# Mutating a nanobody against a Kordiimonas response regulator

The target is a response regulator receiver domain-containing protein from Kordiimonas.

Target sequence, possibly a single domain: MTLNICLIEDDPTIRKALSKVLEREGHFVAVCSNGREGLNIASSRPFDLVITDIIMPEVEGIEVIQKLRQHQPDLRIIAMSGGGRVGNTDFLEIAKSIGAHEVLYKPVTRTEVMQAIERCMAQ

Starting nanobody, numbered sequentially: EVQLVESGGGLVQAGGSLRLSCAASGSTSNILMMGWYRQAPGKQRVVVASIFSDGTPFYSNSVKGRFTISRDNAKNTVYLQMNSLKPEDTAVYYCWLLQRRARLYWGQGTQVTVSS

All structures here are computer models, and the binding outcomes are predictions drawn from them, not measurements.

## 1. W96Q/L98I

In the binder's CDR3, W96 rests against target I94 and L98 against target F91. The binder with W96Q/L98I is predicted to fall far short of the starting design, our reference. It cannot be placed reliably on the target. Glutamine is a poor substitute for a large ring on a hydrophobic surface, though the reshaped side chain at 98 may also contribute.

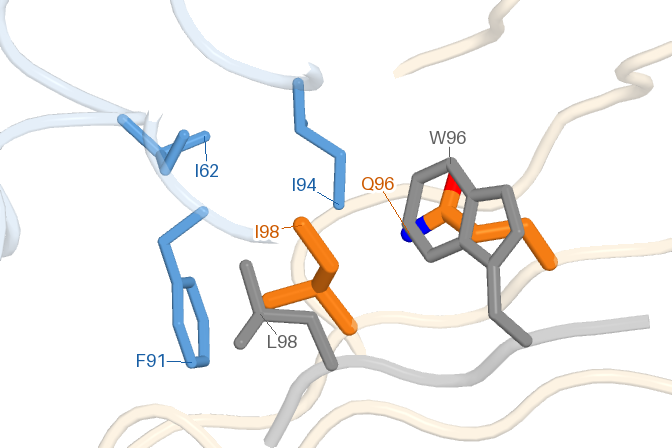
W96Q/L98I near target I62, F91 and I94, with old side chains gray, new ones orange and target residues blue. These views use one predicted model apiece and draw its polar contacts as dashes; a bond that most other predictions lack is treated as absent in the text.

## 2. L32M/F52I

The binder's L32, in CDR1, meets target I62 and E63, while F52, in CDR2, spans target I62, Q66 and I98. The mutant's modelled interaction loses strength against the reference. M32 shifts to target E60, and I52 keeps only Q66. Binder M33 and L98 pick up target I62, and R100 bonds to the backbone of target E58, but these gains apparently cannot make up the loss.

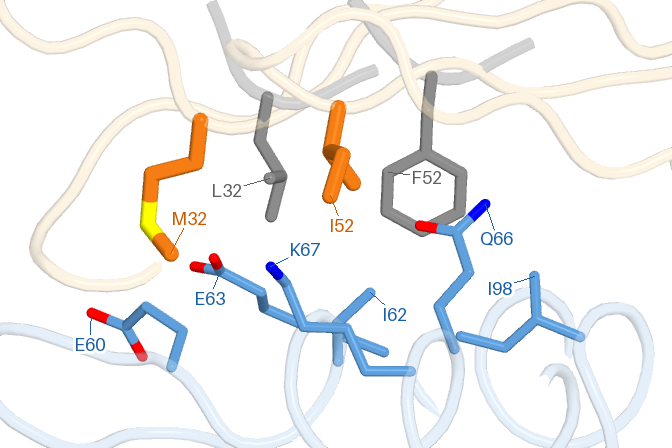
L32M/F52I with target E60, I62, E63, Q66 and I98.

## 3. T56Q/F58N

In CDR2, T56 grazes target Q66 and F58 lies against target I98. T56Q/F58N appears to boost predicted binding, and becomes the reference. Q56 hydrogen-bonds to target Q66, plausibly thanks to its longer reach, while N58 maintains the I98 contact without a ring. Either change could be responsible.

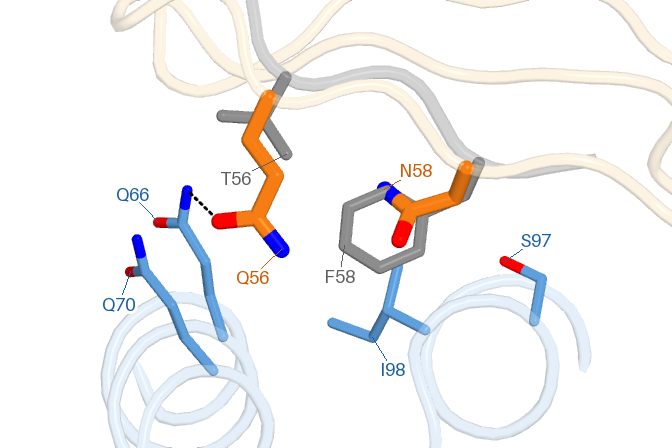
T56Q/F58N with target Q66, Q70, S97 and I98.

## 4. F52T/N58Y/R100N

Binder F52 covers target I62, Q66 and I98, N58 also touches I98, and R100 in CDR3 forms a salt bridge with target E63. This mutant is one to drop, with far worse predicted binding. No dependable complex emerges. Losing both a ring and a charge pair is a likely cause, but the three effects cannot be separated.

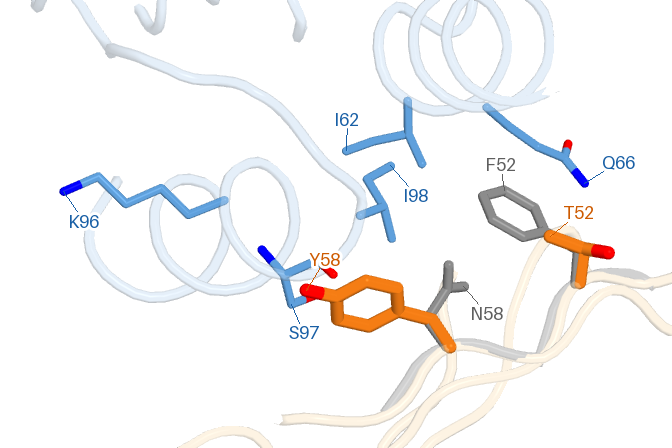
N58Y and F52T, laid onto the reference pose, near target I62, Q66, S97 and I98.

## 5. F52V

Here only F52 changes, the binder's ring over target I62, Q66 and I98. With valine, the complex is expected to be less stable than the reference. V52 reaches only target Q66, and binder Q56 loses its hydrogen bond there, although M33 gains target I98. Hydrophobicity alone seems insufficient: the position probably needs the ring's breadth to cover both isoleucines.

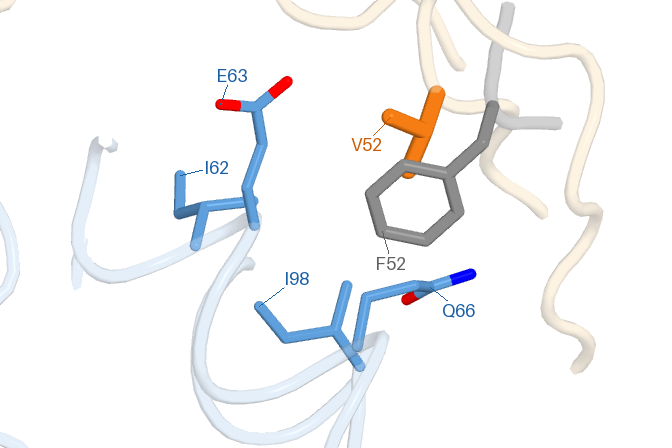
F52V with target I62, Q66 and I98.

## 6. D54S/L104T

D54 in CDR2 hydrogen-bonds to target Q66, and L104 in CDR3 contacts target D90, F91 and I94. The binder with D54S/L104T underperforms the reference in the prediction. S54 preserves the hydrogen bond, but T104 retains only target F91. The smaller, more polar threonine is thus the likelier culprit, even though framework Y37 gains contacts with target D90 and I94.

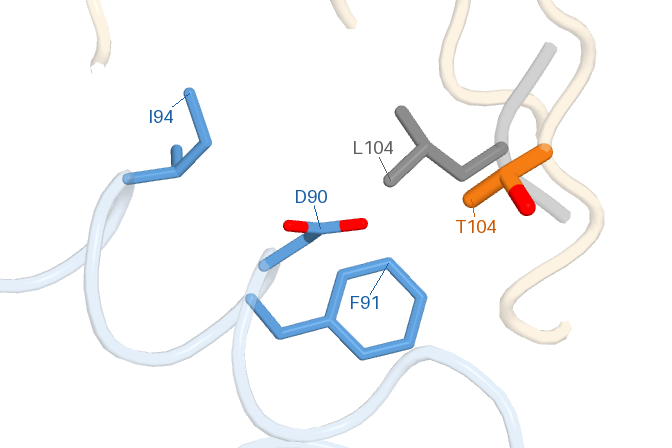
L104T with target D90, F91 and I94.

## 7. L32S/R101E/A102L

Binder L32 now touches target E60 and E63. In CDR3, the backbone of R101 bonds to target E60, and A102 sits against target I55 and F91. The mutant's computed interaction is weaker than the reference's. S32 has no lasting contact, and L102 trades target F91 for E60. E101 keeps the backbone bond but brings a negative charge to an acidic region, which may add to the cost.

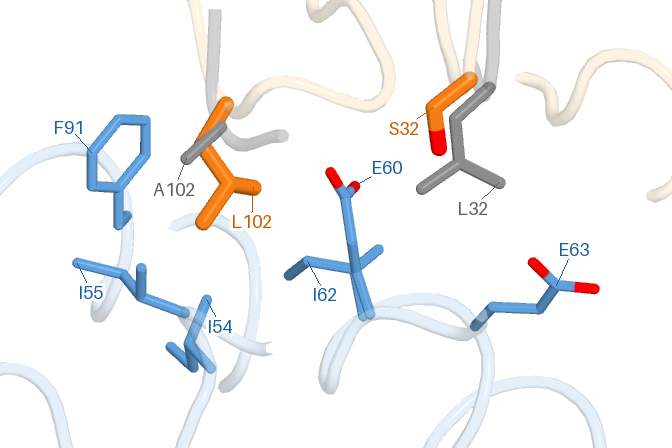
L32S and A102L with target I55, E60, E63 and F91.

## 8. R100H/A102W

Binder R100 pairs with target E63, while little A102 touches target I55 and F91. R100H/A102W appears to compromise predicted binding. W102 spreads across target I54, I55, E60, I62 and F91 and hydrogen-bonds to E60, whereas H100 only brushes E60 and E63. The added surface may not repay the lost salt bridge, or the tryptophan may itself crowd the site.

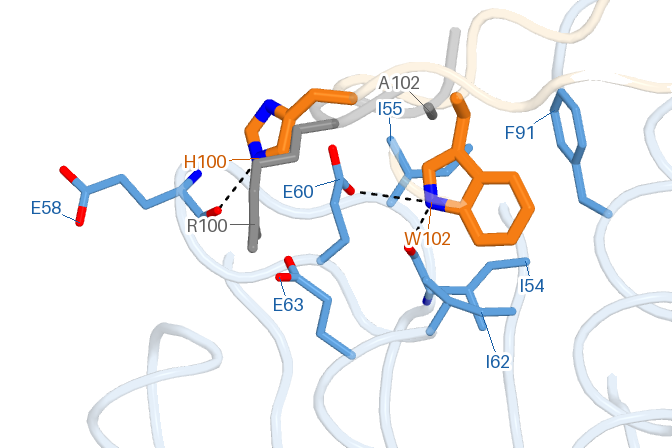
R100H/A102W with target I54, I55, E60, I62, E63 and F91.

## 9. F52Y/R100Q/A102L

These mutations alter the binder's ring over target I62, Q66 and I98, its salt bridge to E63, and its alanine against I55 and F91. The mutant is dropped, as it is predicted to bind far worse. Its position on the target is uncertain. Tyrosine keeps a ring, but glutamine cannot supply arginine's charge, and leucine adds bulk, so no single mutation can be blamed.

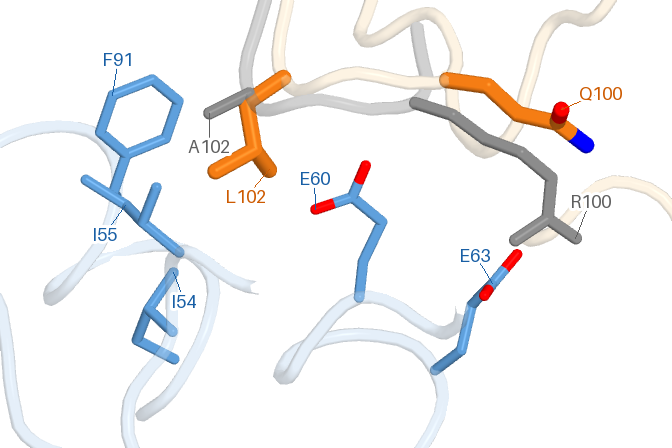
R100Q and A102L near target I55, E60, E63 and F91.

## 10. Q56S/R101G/A102P

Binder Q56 bonds to target Q66, the R101 backbone bonds to target E60, and A102 meets target I55 and F91. With these mutations, the complex should be about as stable as before in the model, so the reference stays. S56 bonds to target Q70 instead, G101 keeps the backbone bond, and P102 holds alanine's contacts while adding E60. A backbone bond needs no side chain, which may explain why glycine is tolerated.

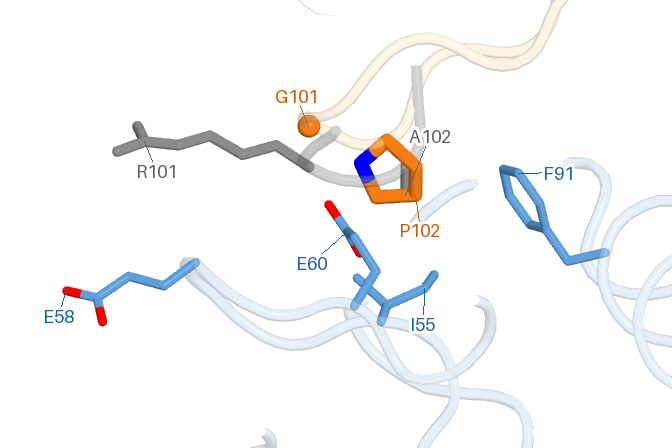
R101G and A102P with target I55, E58, E60 and F91.

## 11. L32Y/F52A/L98W

Binder L32 touches target E60 and E63, F52 covers I62, Q66 and I98, and L98 contacts I62 and F91. The mutant is predicted to underperform the reference. Y32 hydrogen-bonds to target Q66, and W98 extends to I54 and I94 and bonds to E60. However, A52 keeps only target Q66, binder Q56 loses its bond, and A102 leaves target F91. New rings elsewhere do not seem to replace the one at 52.

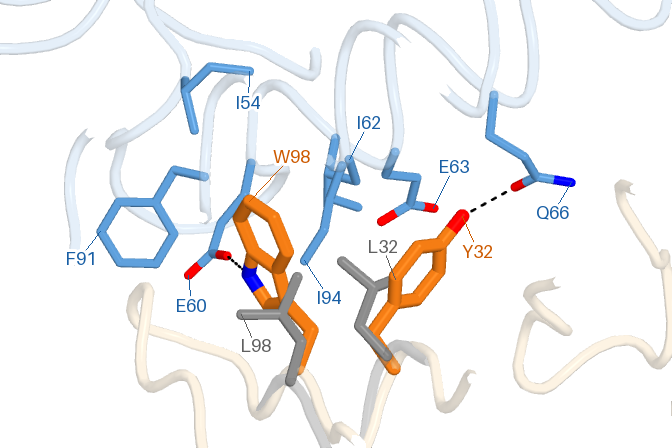
L32Y and L98W with target I54, E60, I62, E63, Q66, F91 and I94.

## 12. S50E

S50, in CDR2, makes only glancing contact with target I98. With glutamate, the predicted interaction loses a great deal of strength against the reference. The model finds no convincing arrangement. A larger, charged side chain probably cannot be buried beside this hydrophobic residue.

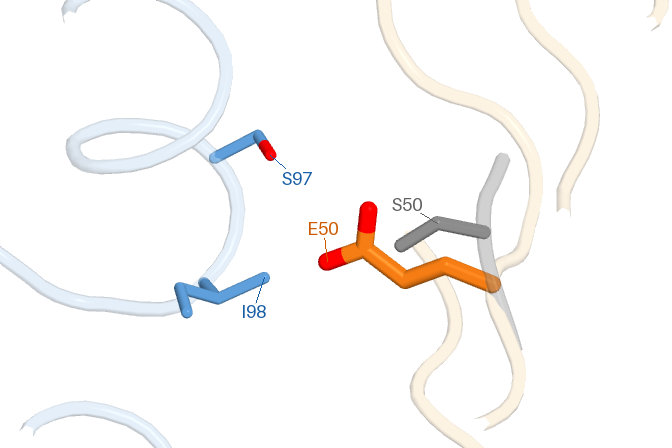
S50E near target S97 and I98.

## 13. S50G

The same binder serine, at the edge of target I98, now becomes glycine. S50G appears roughly neutral for predicted binding, and the reference stands. G50 has no persistent contact, while binder M33 reaches target I98 and Y37 engages D90. Together with S50E, this suggests that staying small matters more than the hydroxyl.

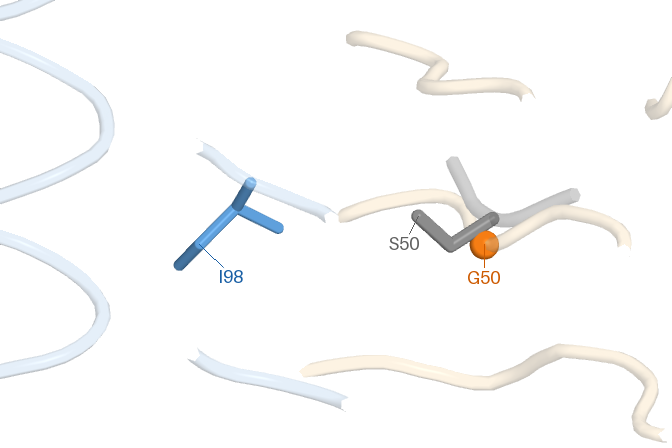
S50G beside target I98.

## 14. N58L

Binder N58 lies against target I98. The N58L mutant is set aside, with weaker predicted binding. L58 still touches target I98 and binder M33 joins it, but F52 loses target I62. Leucine may disturb the neighboring ring, so a hydrophobic partner for a hydrophobic residue is no automatic gain.

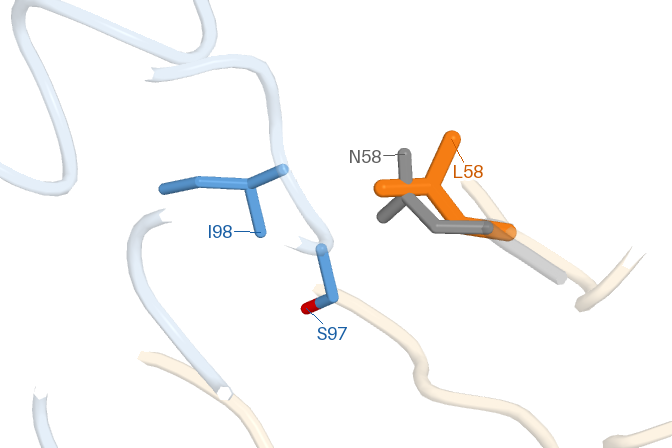
N58L with target S97 and I98.

## 15. F52L/R100T/L104V

Binder F52 spans target I62, Q66 and I98, R100 pairs with E63, and L104 meets D90, F91 and I94. With all three replaced, the complex is expected to be far less stable than the reference. No trustworthy binding geometry is found. Every side chain shrinks and a charge disappears, probably removing too much support at once.

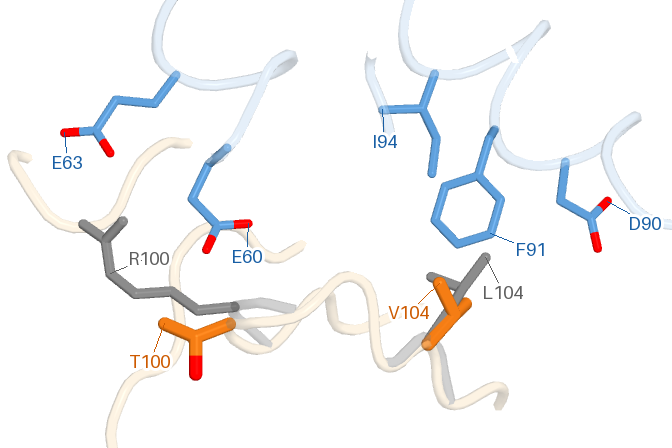
R100T and L104V, laid onto the reference pose, near target E63, D90, F91 and I94.

## 16. L104I

Binder L104, against target D90, F91 and I94, becomes its isomer. The binder with L104I roughly matches the reference in predicted binding and is not adopted. I104 touches those residues only lightly, while binder M33 gains target I98 and Q56 bonds to Q70. Keeping leucine's size and hydrophobicity may be enough, or these gains may offset the looser fit.

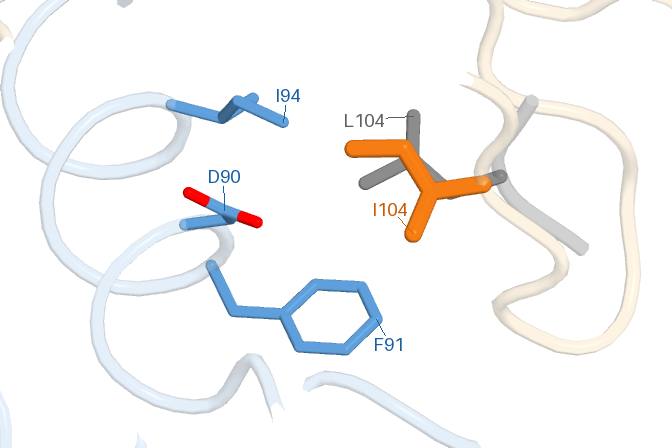
L104I with target D90, F91 and I94.

## 17. F52H/N58V

Binder F52 covers target I62, Q66 and I98, with N58 also on I98. The mutant's modelled interaction is far weaker than the reference's. H52 hydrogen-bonds to target Q66 but leaves both isoleucines, V58 merely skims S97, and binder Q56 loses its bond. A polar ring seems a poor exchange for hydrophobic coverage, though valine may share the blame.

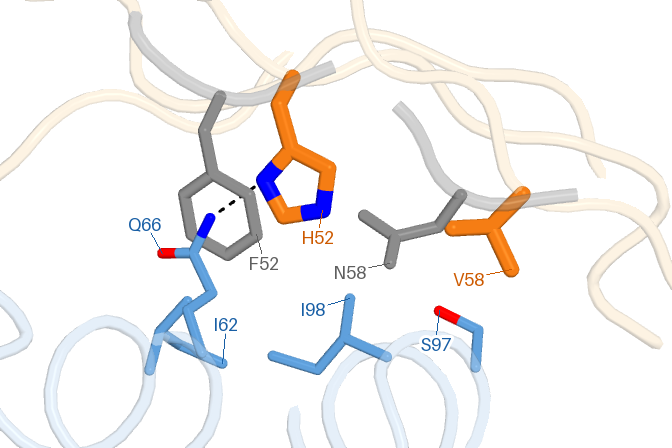
F52H/N58V with target I62, Q66, S97 and I98.

## 18. R101S

Binder R101 hydrogen-bonds to target E60 through its backbone. R101S appears to improve predicted binding, and becomes the reference. S101 gives up that bond and only grazes target E58, and binder A102 loses target I55. Meanwhile, R100 gains a backbone-to-backbone hydrogen bond with target V59. CDR3 may be settling more favorably against this target loop.

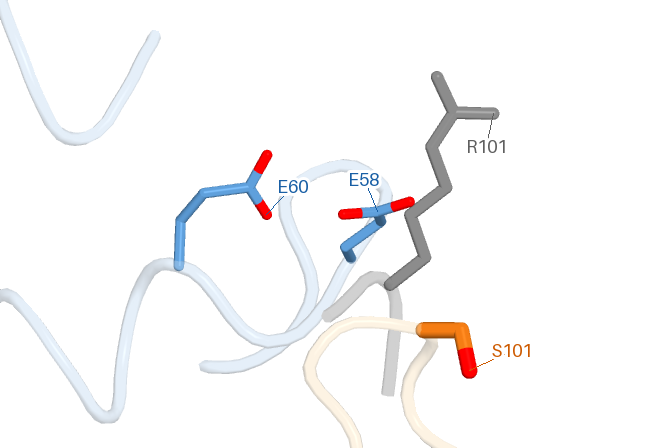
R101S with target E58 and E60.

## 19. L32I/M33L/S101I

In CDR1, L32 contacts target I62 and E63, and M33 contacts target I94, while S101 in CDR3 brushes target E58. This mutant is a keeper, predicted to bind better than the reference. I32 sits against target V59 and I62, an entirely hydrophobic pairing. L33 lightly touches target I62, I94 and I98, and I101 still only skims E58. Elsewhere, binder R45 forms a salt bridge with target E93, L98 gains F91, and R100 leans on E58. The benefit may come from this general adjustment, and no mutation can be credited alone.

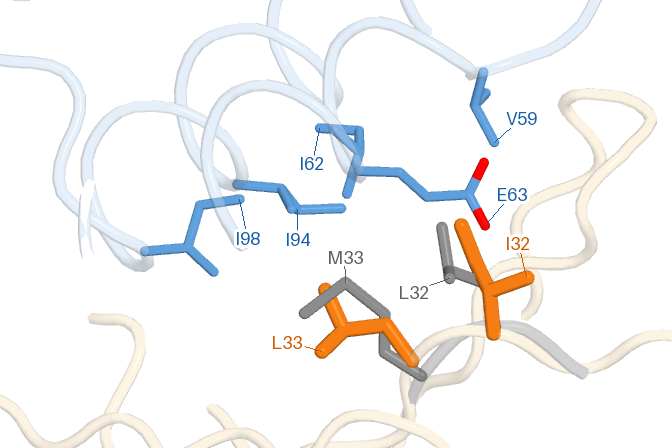
L32I and M33L with target V59, I62, E63, I94 and I98.

## What the target wants

The best design is this last mutant, carrying L32I/M33L/T56Q/F58N/R101I. It is predicted to bind far better than the starting nanobody, with a confidently modelled interface.

Final sequence: EVQLVESGGGLVQAGGSLRLSCAASGSTSNIILMGWYRQAPGKQRVVVASIFSDGQPNYSNSVKGRFTISRDNAKNTVYLQMNSLKPEDTAVYYCWLLQRIARLYWGQGTQVTVSS

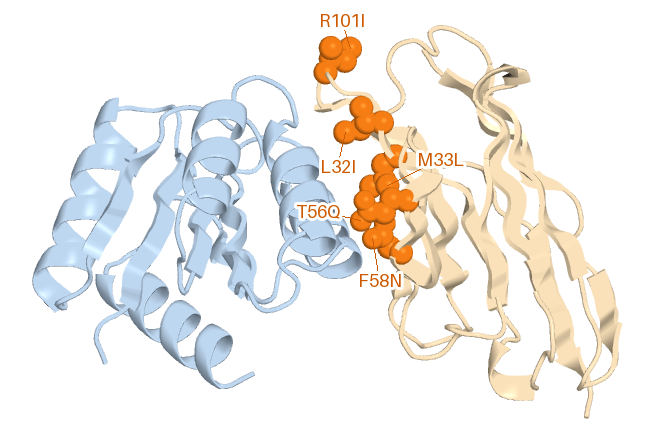
The final complex, with the target pale blue, the binder pale orange and side chains that differ from the start as orange spheres.

The predictions favor hydrophobic coverage of the target's helical I62, F91, I94 and I98. Binder F52 has the clearest case: valine alone is worse, and every combination replacing it also loses. W96 covers target I94, L98 and I32 extend the coverage to F91 and V59, and position 104 accepts leucine or isoleucine.

Around this center, they favor complementary polar groups. Binder D54 and Q56 hydrogen-bond to target Q66, and N58 outperforms leucine beside I98. R100 forms salt bridges with target E58 and E63 and a backbone bond with V59. Every mutant lacking it does worse, though it is never changed alone. In the framework, R45 pairs with target D90 and E93, V47 meets E93 and S97, and W106 rests on D90. Position 101 does not need arginine.

The models advise against a large acidic residue at binder position 50 and against shrinking 52. Less certainly, since the evidence comes from combined mutations, they disfavor a polar residue at 96, lost charge at 100, bulk at 102 and a smaller side chain at 104.